Student: The target is a DUF6924 domain-containing protein from Streptomycetaceae.

Target sequence: MMVALSGLSERNAFSALIIRTDFTDEAAWREMTAELERSSHYDGDPAESYDVVDAPELDGADTDAILAAISAHEELWDQLPVVFVADSTTMRADHHALLAVTTMTREDFDDDEEDDEYEAMVEFGREFRTLPREVHSIHANLELANMDFQDFSSRAHEDSDGVFRSFSSTAG

Starting minibinder: GAAEVLAYFRERAEKLAGRPPLPEKEPILRRLAGRVLRLKKRNPELTPEDVRAVIDKRFERIEANPEMSELMKAALLSR

Computed backbone of the complex, before any changes:
């Protein structure tokens, strides 16, 4: 499926991008977006922490279609380390966890070095589930390259539901 | 090349932080450089000056945002 992302020119580079792909439950959508506004690591204006693509044309779009649209986008292709997808799982789950998907590929890594940085990044997959209130922190730390994708995906892997909740809440 | 991009990121990161980033933070700089190297692969006509302008624009955005500036400084300078 070919999708196009419009209306995202001149966005704040530190705003996370959230793409809705399930349009069957508006109440679940509102609950999830309310949780987005409860950033656990942000004490500024939460509404400036994310951009939302709420376009019904994206109903049922899969991760590959979304990544292709980002890769082809005039302004997003070099500015987005991760994208967040609000899919059917997001709507159904009580925690409303979004799917965080890396936009980085093997070609983003220096092929002149003997190292496994790409392999390390994807050790726990190219995607993980996260609580909505963690979206800003994940995006900001990946955008600044302060942390690696696998710092979050490995922590999500340790969670009994497979959800990143925080670095301090995975004891148990 | 890749080494020149990384060296420029290191220079700009030092300017932002006010001192050299800790050596163990070099992976941060390599990740940032990787995004720019993808740009170059997709747009081979970009000159070295164009590439530096992309890097400059990224740091200008960080410097214009106090929360992001402090987050990056902490990441580059704290153990």
């Amino acid at each position: 499926m070919m999708v196009a992302l419009s209306g995202l020119s001149e966005r704040n580079a530190f705003s996370a991008l959230i793409i809705r792909t399930d349009f069957t439950d508006e109440a679940a959508w509102r609950e999830m977006t309310a949780e987005l506004e409860r950033s656990s690591h942000y004490d500024g204006d939460p509404a400036e922490s994310y951009d939302v693509v709420d376009a019904p044309e994206l109903d049922g779009a899969d991760t590959d279609a979304i990544l292709a649209a980002i890769s082809a986008h005039e302004e997003l292709w070099d500015q987005l380390p991760v994208v967040f997808v609000a899919d059917s799982t997001t709507m159904r789950a009580d925690h409303h966890a979004l799917l965080a998907v890396t936009t980085m590929t093997r070609e983003d890594f220096d092929d002149d070095e003997e190292d496994d940085e790409y392999e390390a990044m994807v050790e726990f997959g190219r995607e993980f589930r996260t609580l909505p209130r963690e979206v800003h922190s994940i995006h900001a730390n990946l955008e600044l390259a302060n942390m690696d994708f696998q710092d979050f995906s490995s922590r999500a892997h340790e969670d009994s539901d497979g959800v990143f909740r925080s670095f301090s809440s995975t004891a148990g | 090349g890749a080494a020149e991009v990384l060296a420029y990121f290191r220079e700009r990161a030092e300017k932002l932080a006010g001192r050299p980033p800790l050596p163990e933070k070099e992976p941060i700089l390599r990740r940032l450089a990787g995004r720019v190297l993808r740009l170059k692969k997709r747009n081979p006509e970009l000159t070295p000056e164009d590439v530096r302008a992309v890097i400059d624009k990224r740091f200008e955005r960080i410097e214009a945002n106090p929360e992001m500036s402090e987050l990056m400084k902490a990441a580059l300078l704290s153990r």

Every structure and effect discussed here is a prediction, with no binding measurements behind it.

What does Leu71→Thr do in the binder's helix 4?

Tutor: It is predicted to impair binding severely. Leu71 rests against the target's Leu144, and with threonine the binder cannot be placed reliably. A shorter, partly polar side chain probably covers that hydrophobic residue poorly.

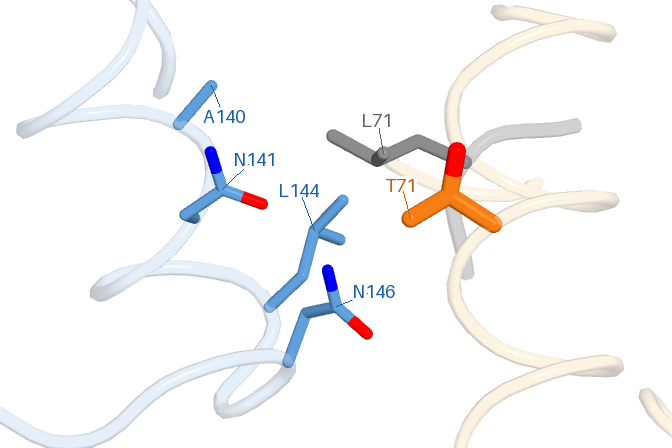
Leu71→Thr, with the old side chain gray, the new one orange and target residues, including Leu144 and Asn146, blue. Here and below, any dashes link polar atoms that lie close in one sampled model; the text goes by what most predictions agree on, which may be fewer bonds.

Student: And Glu67→Ala, in the same helix?

Tutor: That is a predicted loss. Glu67 lies against the target's Tyr42 and hydrogen-bonds to its His136. Alanine, lacking both the reach and the carboxylate, keeps no lasting contact.

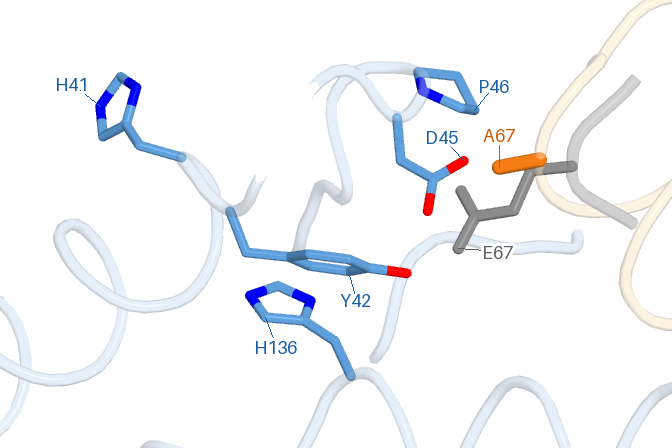
Glu67→Ala, with target residues His41, Tyr42 and His136.

Student: What about Arg31→Tyr in helix 2?

Tutor: It is predicted to be very harmful. Arg31 forms a salt bridge with the target's Asp148, which a neutral ring cannot replace, and the variant has no dependable binding arrangement.

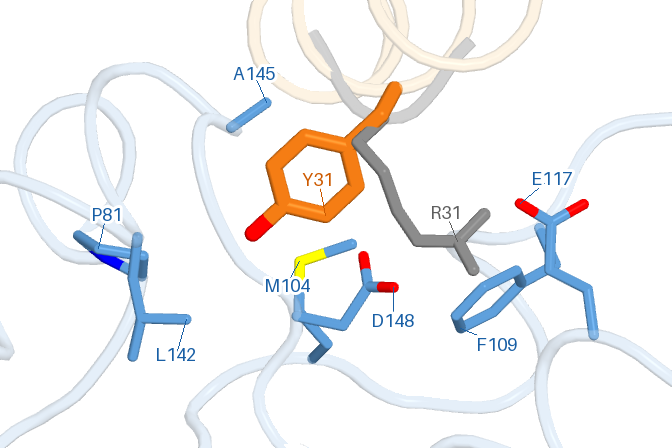
Arg31→Tyr, with target residues Met104, Ala145 and Asp148.

Student: How does Arg35→Lys/Arg61→Gln/Met72→Phe fare?

Tutor: The combination is predicted to improve binding and becomes the template, the design that further mutations are made on. Position 35 in helix 2 goes from grazing the target's Pro81 to grazing its Glu143, while position 61 in helix 3 still only brushes the target's Ala13 and Phe14. In helix 4, Phe72 meets the target's Leu144, as methionine did. The binder's Arg58 also gains packing against Glu143. A rigid ring may cover Leu144 better, but no single mutation can be credited.

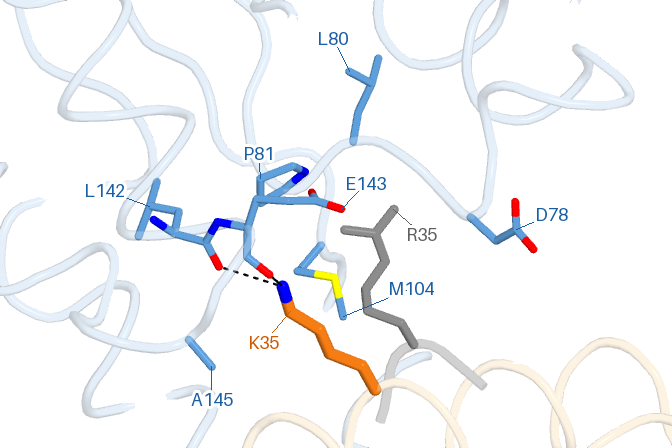
Arg35→Lys, with target residues Pro81, Leu142 and Glu143.

Student: What happens with Arg31→Met?

Tutor: A large loss is predicted. Methionine preserves packing against the target's Ala145 but gives up the salt bridge to its Asp148, and the binder's Ile28 loses contact with Ala145. A long, flexible side chain apparently is not enough without arginine's charged tip.

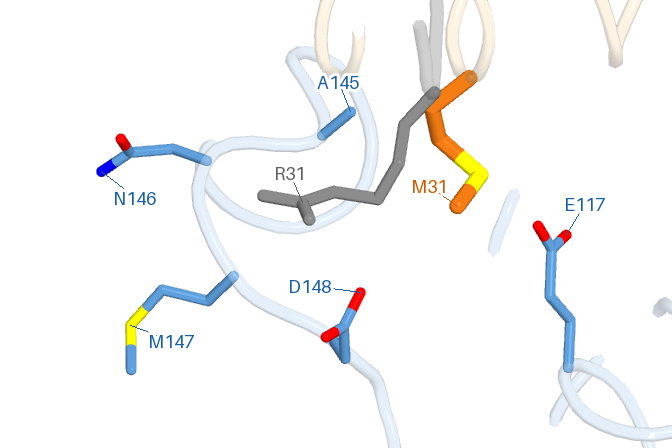
Arg31→Met, with target residues Ala145, Met147 and Asp148.

Student: And Gln61→Val?

Tutor: It is predicted to impair binding greatly. Gln61 only skims the target's Ala13 and Phe14, yet valine leaves the binder without a reliable placement. Such light contacts do not explain this, though valine's branching near the backbone may suit helix 3 less than glutamine or arginine does.

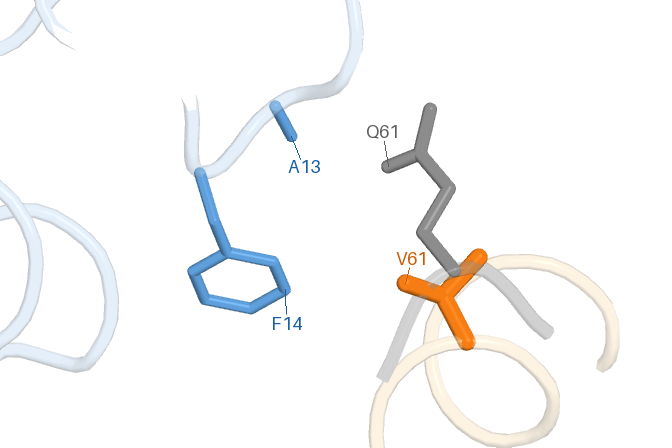
Gln61→Val, with target residues Ala13 and Phe14.

Student: What does the reversal Lys35→Arg do?

Tutor: It brings a predicted gain and gives the new template. Where lysine hardly met the target's Glu143, arginine lies against it, forms a salt bridge with it and hydrogen-bonds to the backbone of Leu142 and Glu143. Its guanidinium group can donate several hydrogen bonds at once, which probably suits this helix end. The earlier gain thus seems to come from Gln61, Phe72 or both.

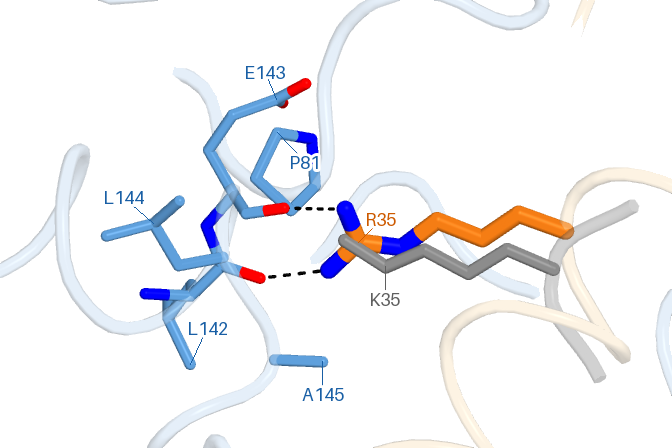
Lys35→Arg, with target residues Leu142, Glu143 and Leu144.

Student: And Arg35→Trp?

Tutor: This one is predicted to be harmful. Tryptophan settles against the target's Asp78 and abandons the bonds to Leu142 and Glu143. The binder's Gln61 gains packing with the target's Ala13, but the new contacts seem a poor exchange for those polar bonds.

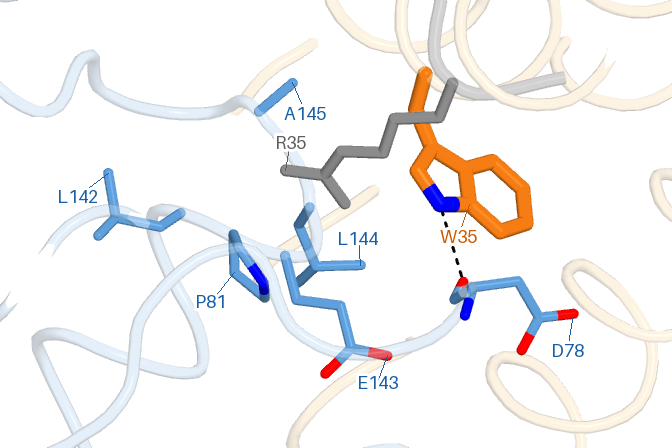
Arg35→Trp, with target residues Asp78, Leu142 and Glu143.

Student: How about Glu67→Trp?

Tutor: It is predicted to impair binding. In this template Glu67 leans on the target's Tyr42. Tryptophan reaches His41, Tyr42, Ser137 and Ala140, and hydrogen-bonds to the His41 backbone. Elsewhere on the binder, Leu32 and Gln61 gain contacts, but Ile28 and Arg31 lose some with the target's loop from Ala145 to Asp148. Accommodating the ring may ease helix 2 away from that loop.

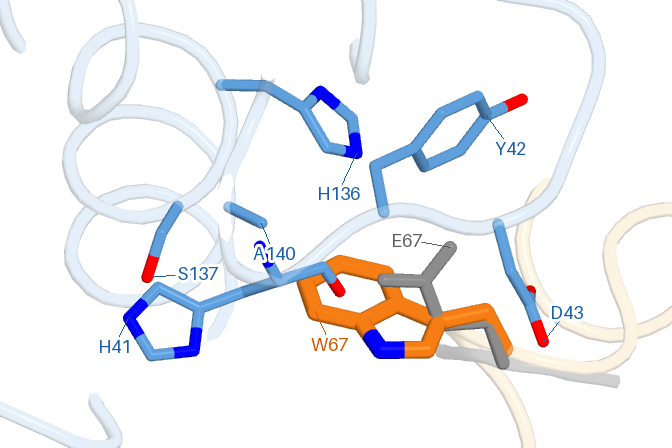
Glu67→Trp, with target residues His41, Tyr42, Ser137 and Ala140.

Student: What comes of Leu22→Val, in a binder loop?

Tutor: It is predicted to be helpful, so Val22 joins the template. Neither side chain touches the target consistently, and the binder's Arg35 even loses its salt bridge to the target's Glu143. The contacts do not account for this gain.

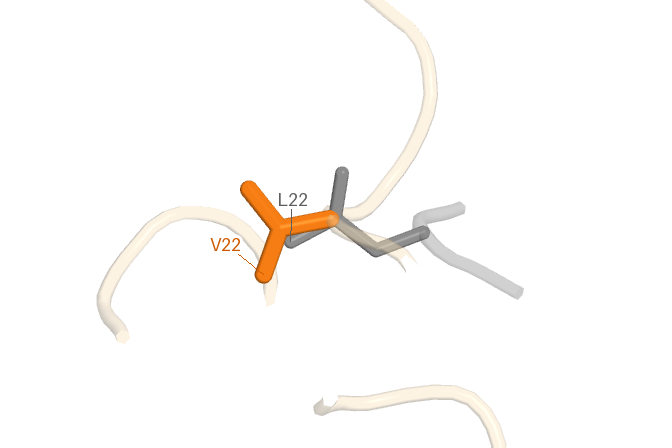
Leu22→Val, with no target residue near enough to show.

Student: What does Arg31→Tyr do on this template?

Tutor: Again the predicted loss is large. Here Arg31 hydrogen-bonds to the target's backbone at Ala145 and Asn146, lies along Ala145, Met147 and Asp148, and pairs with the charge of Asp148. With tyrosine no convincing complex emerges, presumably because one hydroxyl cannot rebuild that network.

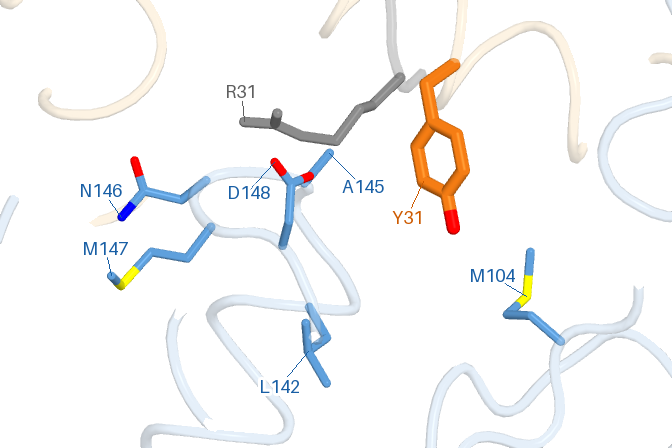
Arg31→Tyr, with target residues Ala145, Asn146, Met147 and Asp148.

Student: And Arg35→Lys/Met68→Tyr/Ala74→Glu?

Tutor: Together they are predicted to be very harmful. Lys35 makes a salt bridge with the target's Glu143 but lacks arginine's backbone hydrogen bonds. In helix 4, Tyr68 keeps methionine's packing with the target's Phe14 and Ala140 and adds a hydrogen bond to the Phe14 backbone, while Glu74 just reaches the target's Asn146, where alanine had no regular partner. The binder shifts, and its Ile28 loses the target's Ala145 and Asn146, although its Arg31 finds the target's Glu117. Lysine has already fared worse than arginine at position 35, but the blame here cannot be apportioned.

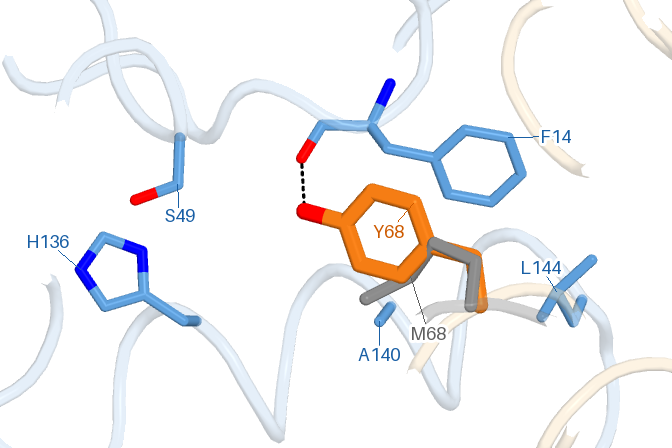
Met68→Tyr, with target residues Phe14, Ala140 and Leu144.

Student: What about Leu32→Ile in helix 2?

Tutor: It is predicted to impair binding sharply. Leucine contacts the target's Ala145, and isoleucine touches Leu144 as well. Despite that and other added contacts, the binder's Ile28 and Arg31 lose interactions with the target's Asn146, and Arg31 stops packing against Asp148. Moving the branch toward the backbone may alter how the helix sits on this loop.

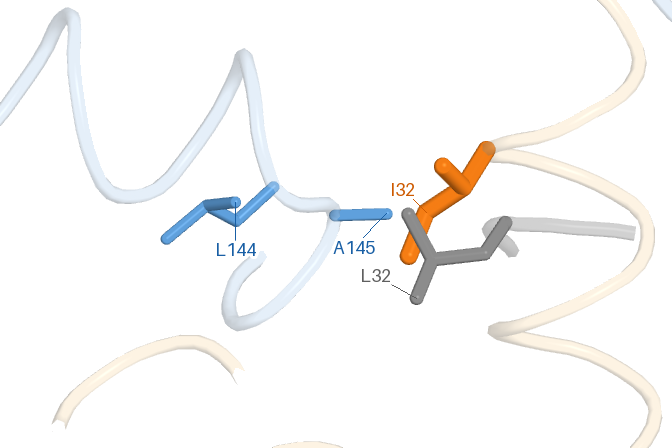
Leu32→Ile, with target residues Leu144 and Ala145.

Student: How does Phe72→Arg turn out?

Tutor: It gives a heavy predicted loss. Phe72 covers the target's Leu144, and with arginine the binder's position becomes uncertain. Methionine and phenylalanine both fit here, suggesting that this spot needs a nonpolar partner and tolerates charge poorly.

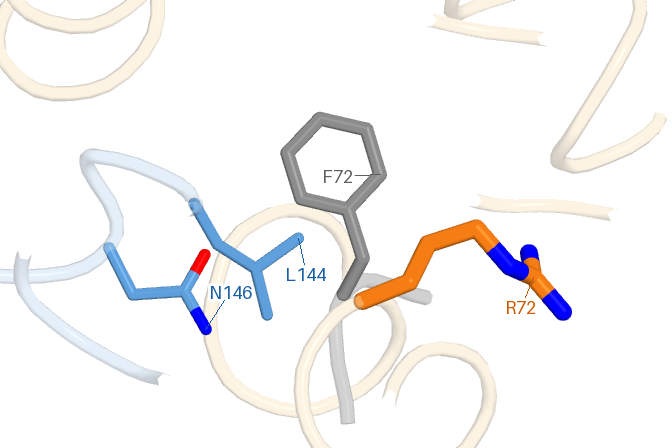
Phe72→Arg, with the variant overlaid on the template's pose beside target residues Leu144 and Asn146.

Student: And Ile62→Val in helix 3?

Tutor: That is predicted to be highly harmful. Isoleucine spans the target's Phe14 and Leu144, whereas valine, one carbon smaller, reaches only Phe14. The binder's Arg31 also loses its hydrogen bonds to the target's backbone. New salt bridges from the binder's Arg35 and Arg38 apparently cannot compensate.

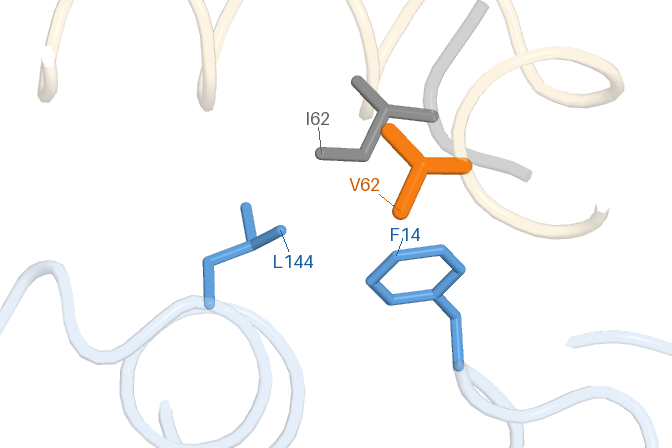
Ile62→Val, with target residues Phe14 and Leu144.

Student: What is the effect of Arg35→Gly?

Tutor: The prediction is a large loss. The hydrogen bonds to the target's Leu142 and Glu143 disappear, leaving faint contact with its Trp77 and Asp78, and the binder's Ile28 and Arg31 lose part of their hold. Glycine may also loosen helix 2, which could be why it costs more than tryptophan did.

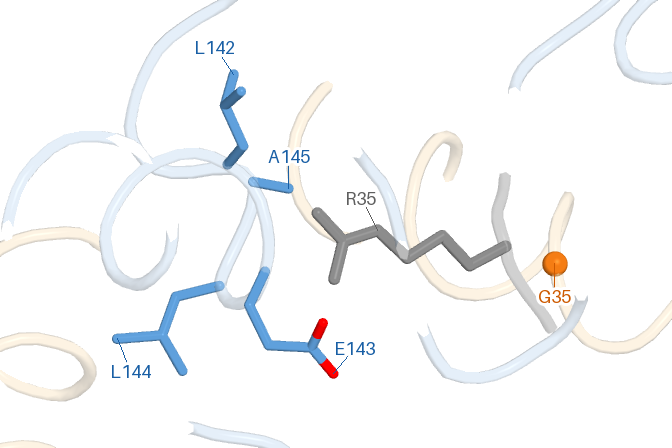
Arg35→Gly, with target residues Leu142, Glu143 and Ala145.

Student: And Arg42→Glu, further along helix 2?

Tutor: It is predicted to impair binding strongly. Arg42 lies against the target's Trp77 and forms a salt bridge with its Asp108, while glutamate holds neither, plausibly because Asp108 repels it. The binder's Arg38 takes over the salt bridge, but its Arg31 loses the hydrogen bonds to the target's backbone.

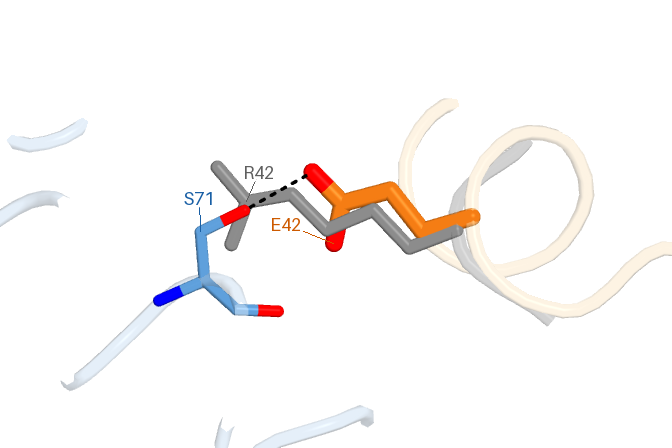
Arg42→Glu, with the old binder overlaid on the new pose near target residue Ser71.

Student: Which design is best overall?

Tutor: The template carrying Leu22→Val/Arg61→Gln/Met72→Phe, a large predicted gain over the start.

Its sequence: GAAEVLAYFRERAEKLAGRPPVPEKEPILRRLAGRVLRLKKRNPELTPEDVRAVIDKRFEQIEANPEMSELFKAALLSR

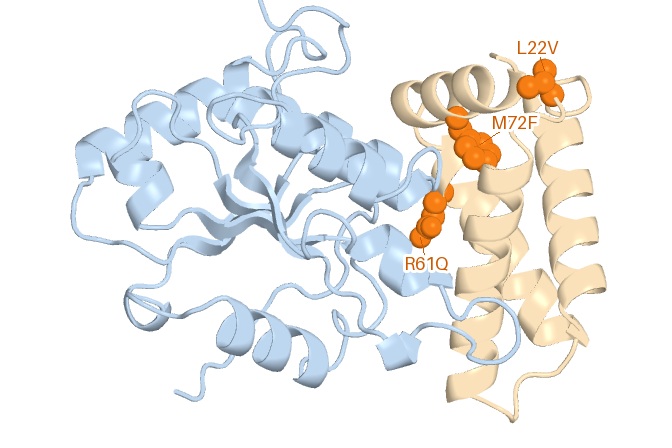
The final complex, with the target pale blue, the binder pale orange and the side chains of Val22, Gln61 and Phe72 as orange spheres.

Student: So what does this target want from a binder?

Tutor: The predictions favor hydrophobic cover for the target's Leu144 and Phe14, supplied by the binder's Ile62, Met68, Leu71 and Phe72, with its Ile28 and Leu32 fitted against the target's Ala145.

Around that patch they favor arginines facing acidic groups and exposed backbone. The binder's Arg31 holds the target's loop from Ala145 to Asp148, its Arg35 and Arg58 meet the helix end around Glu143, and its Arg38 and Arg42 reach Asp108. At binder position 67, glutamate is preferred to alanine or tryptophan.

They disfavor replacing the binder's Arg31, Arg35 or Arg42, putting polar side chains at 71 or 72, shortening Ile62, and branching near the backbone at 32 or 61. Extra contacts are no guarantee: several variants that add them while weakening Arg31's network are predicted to bind worse.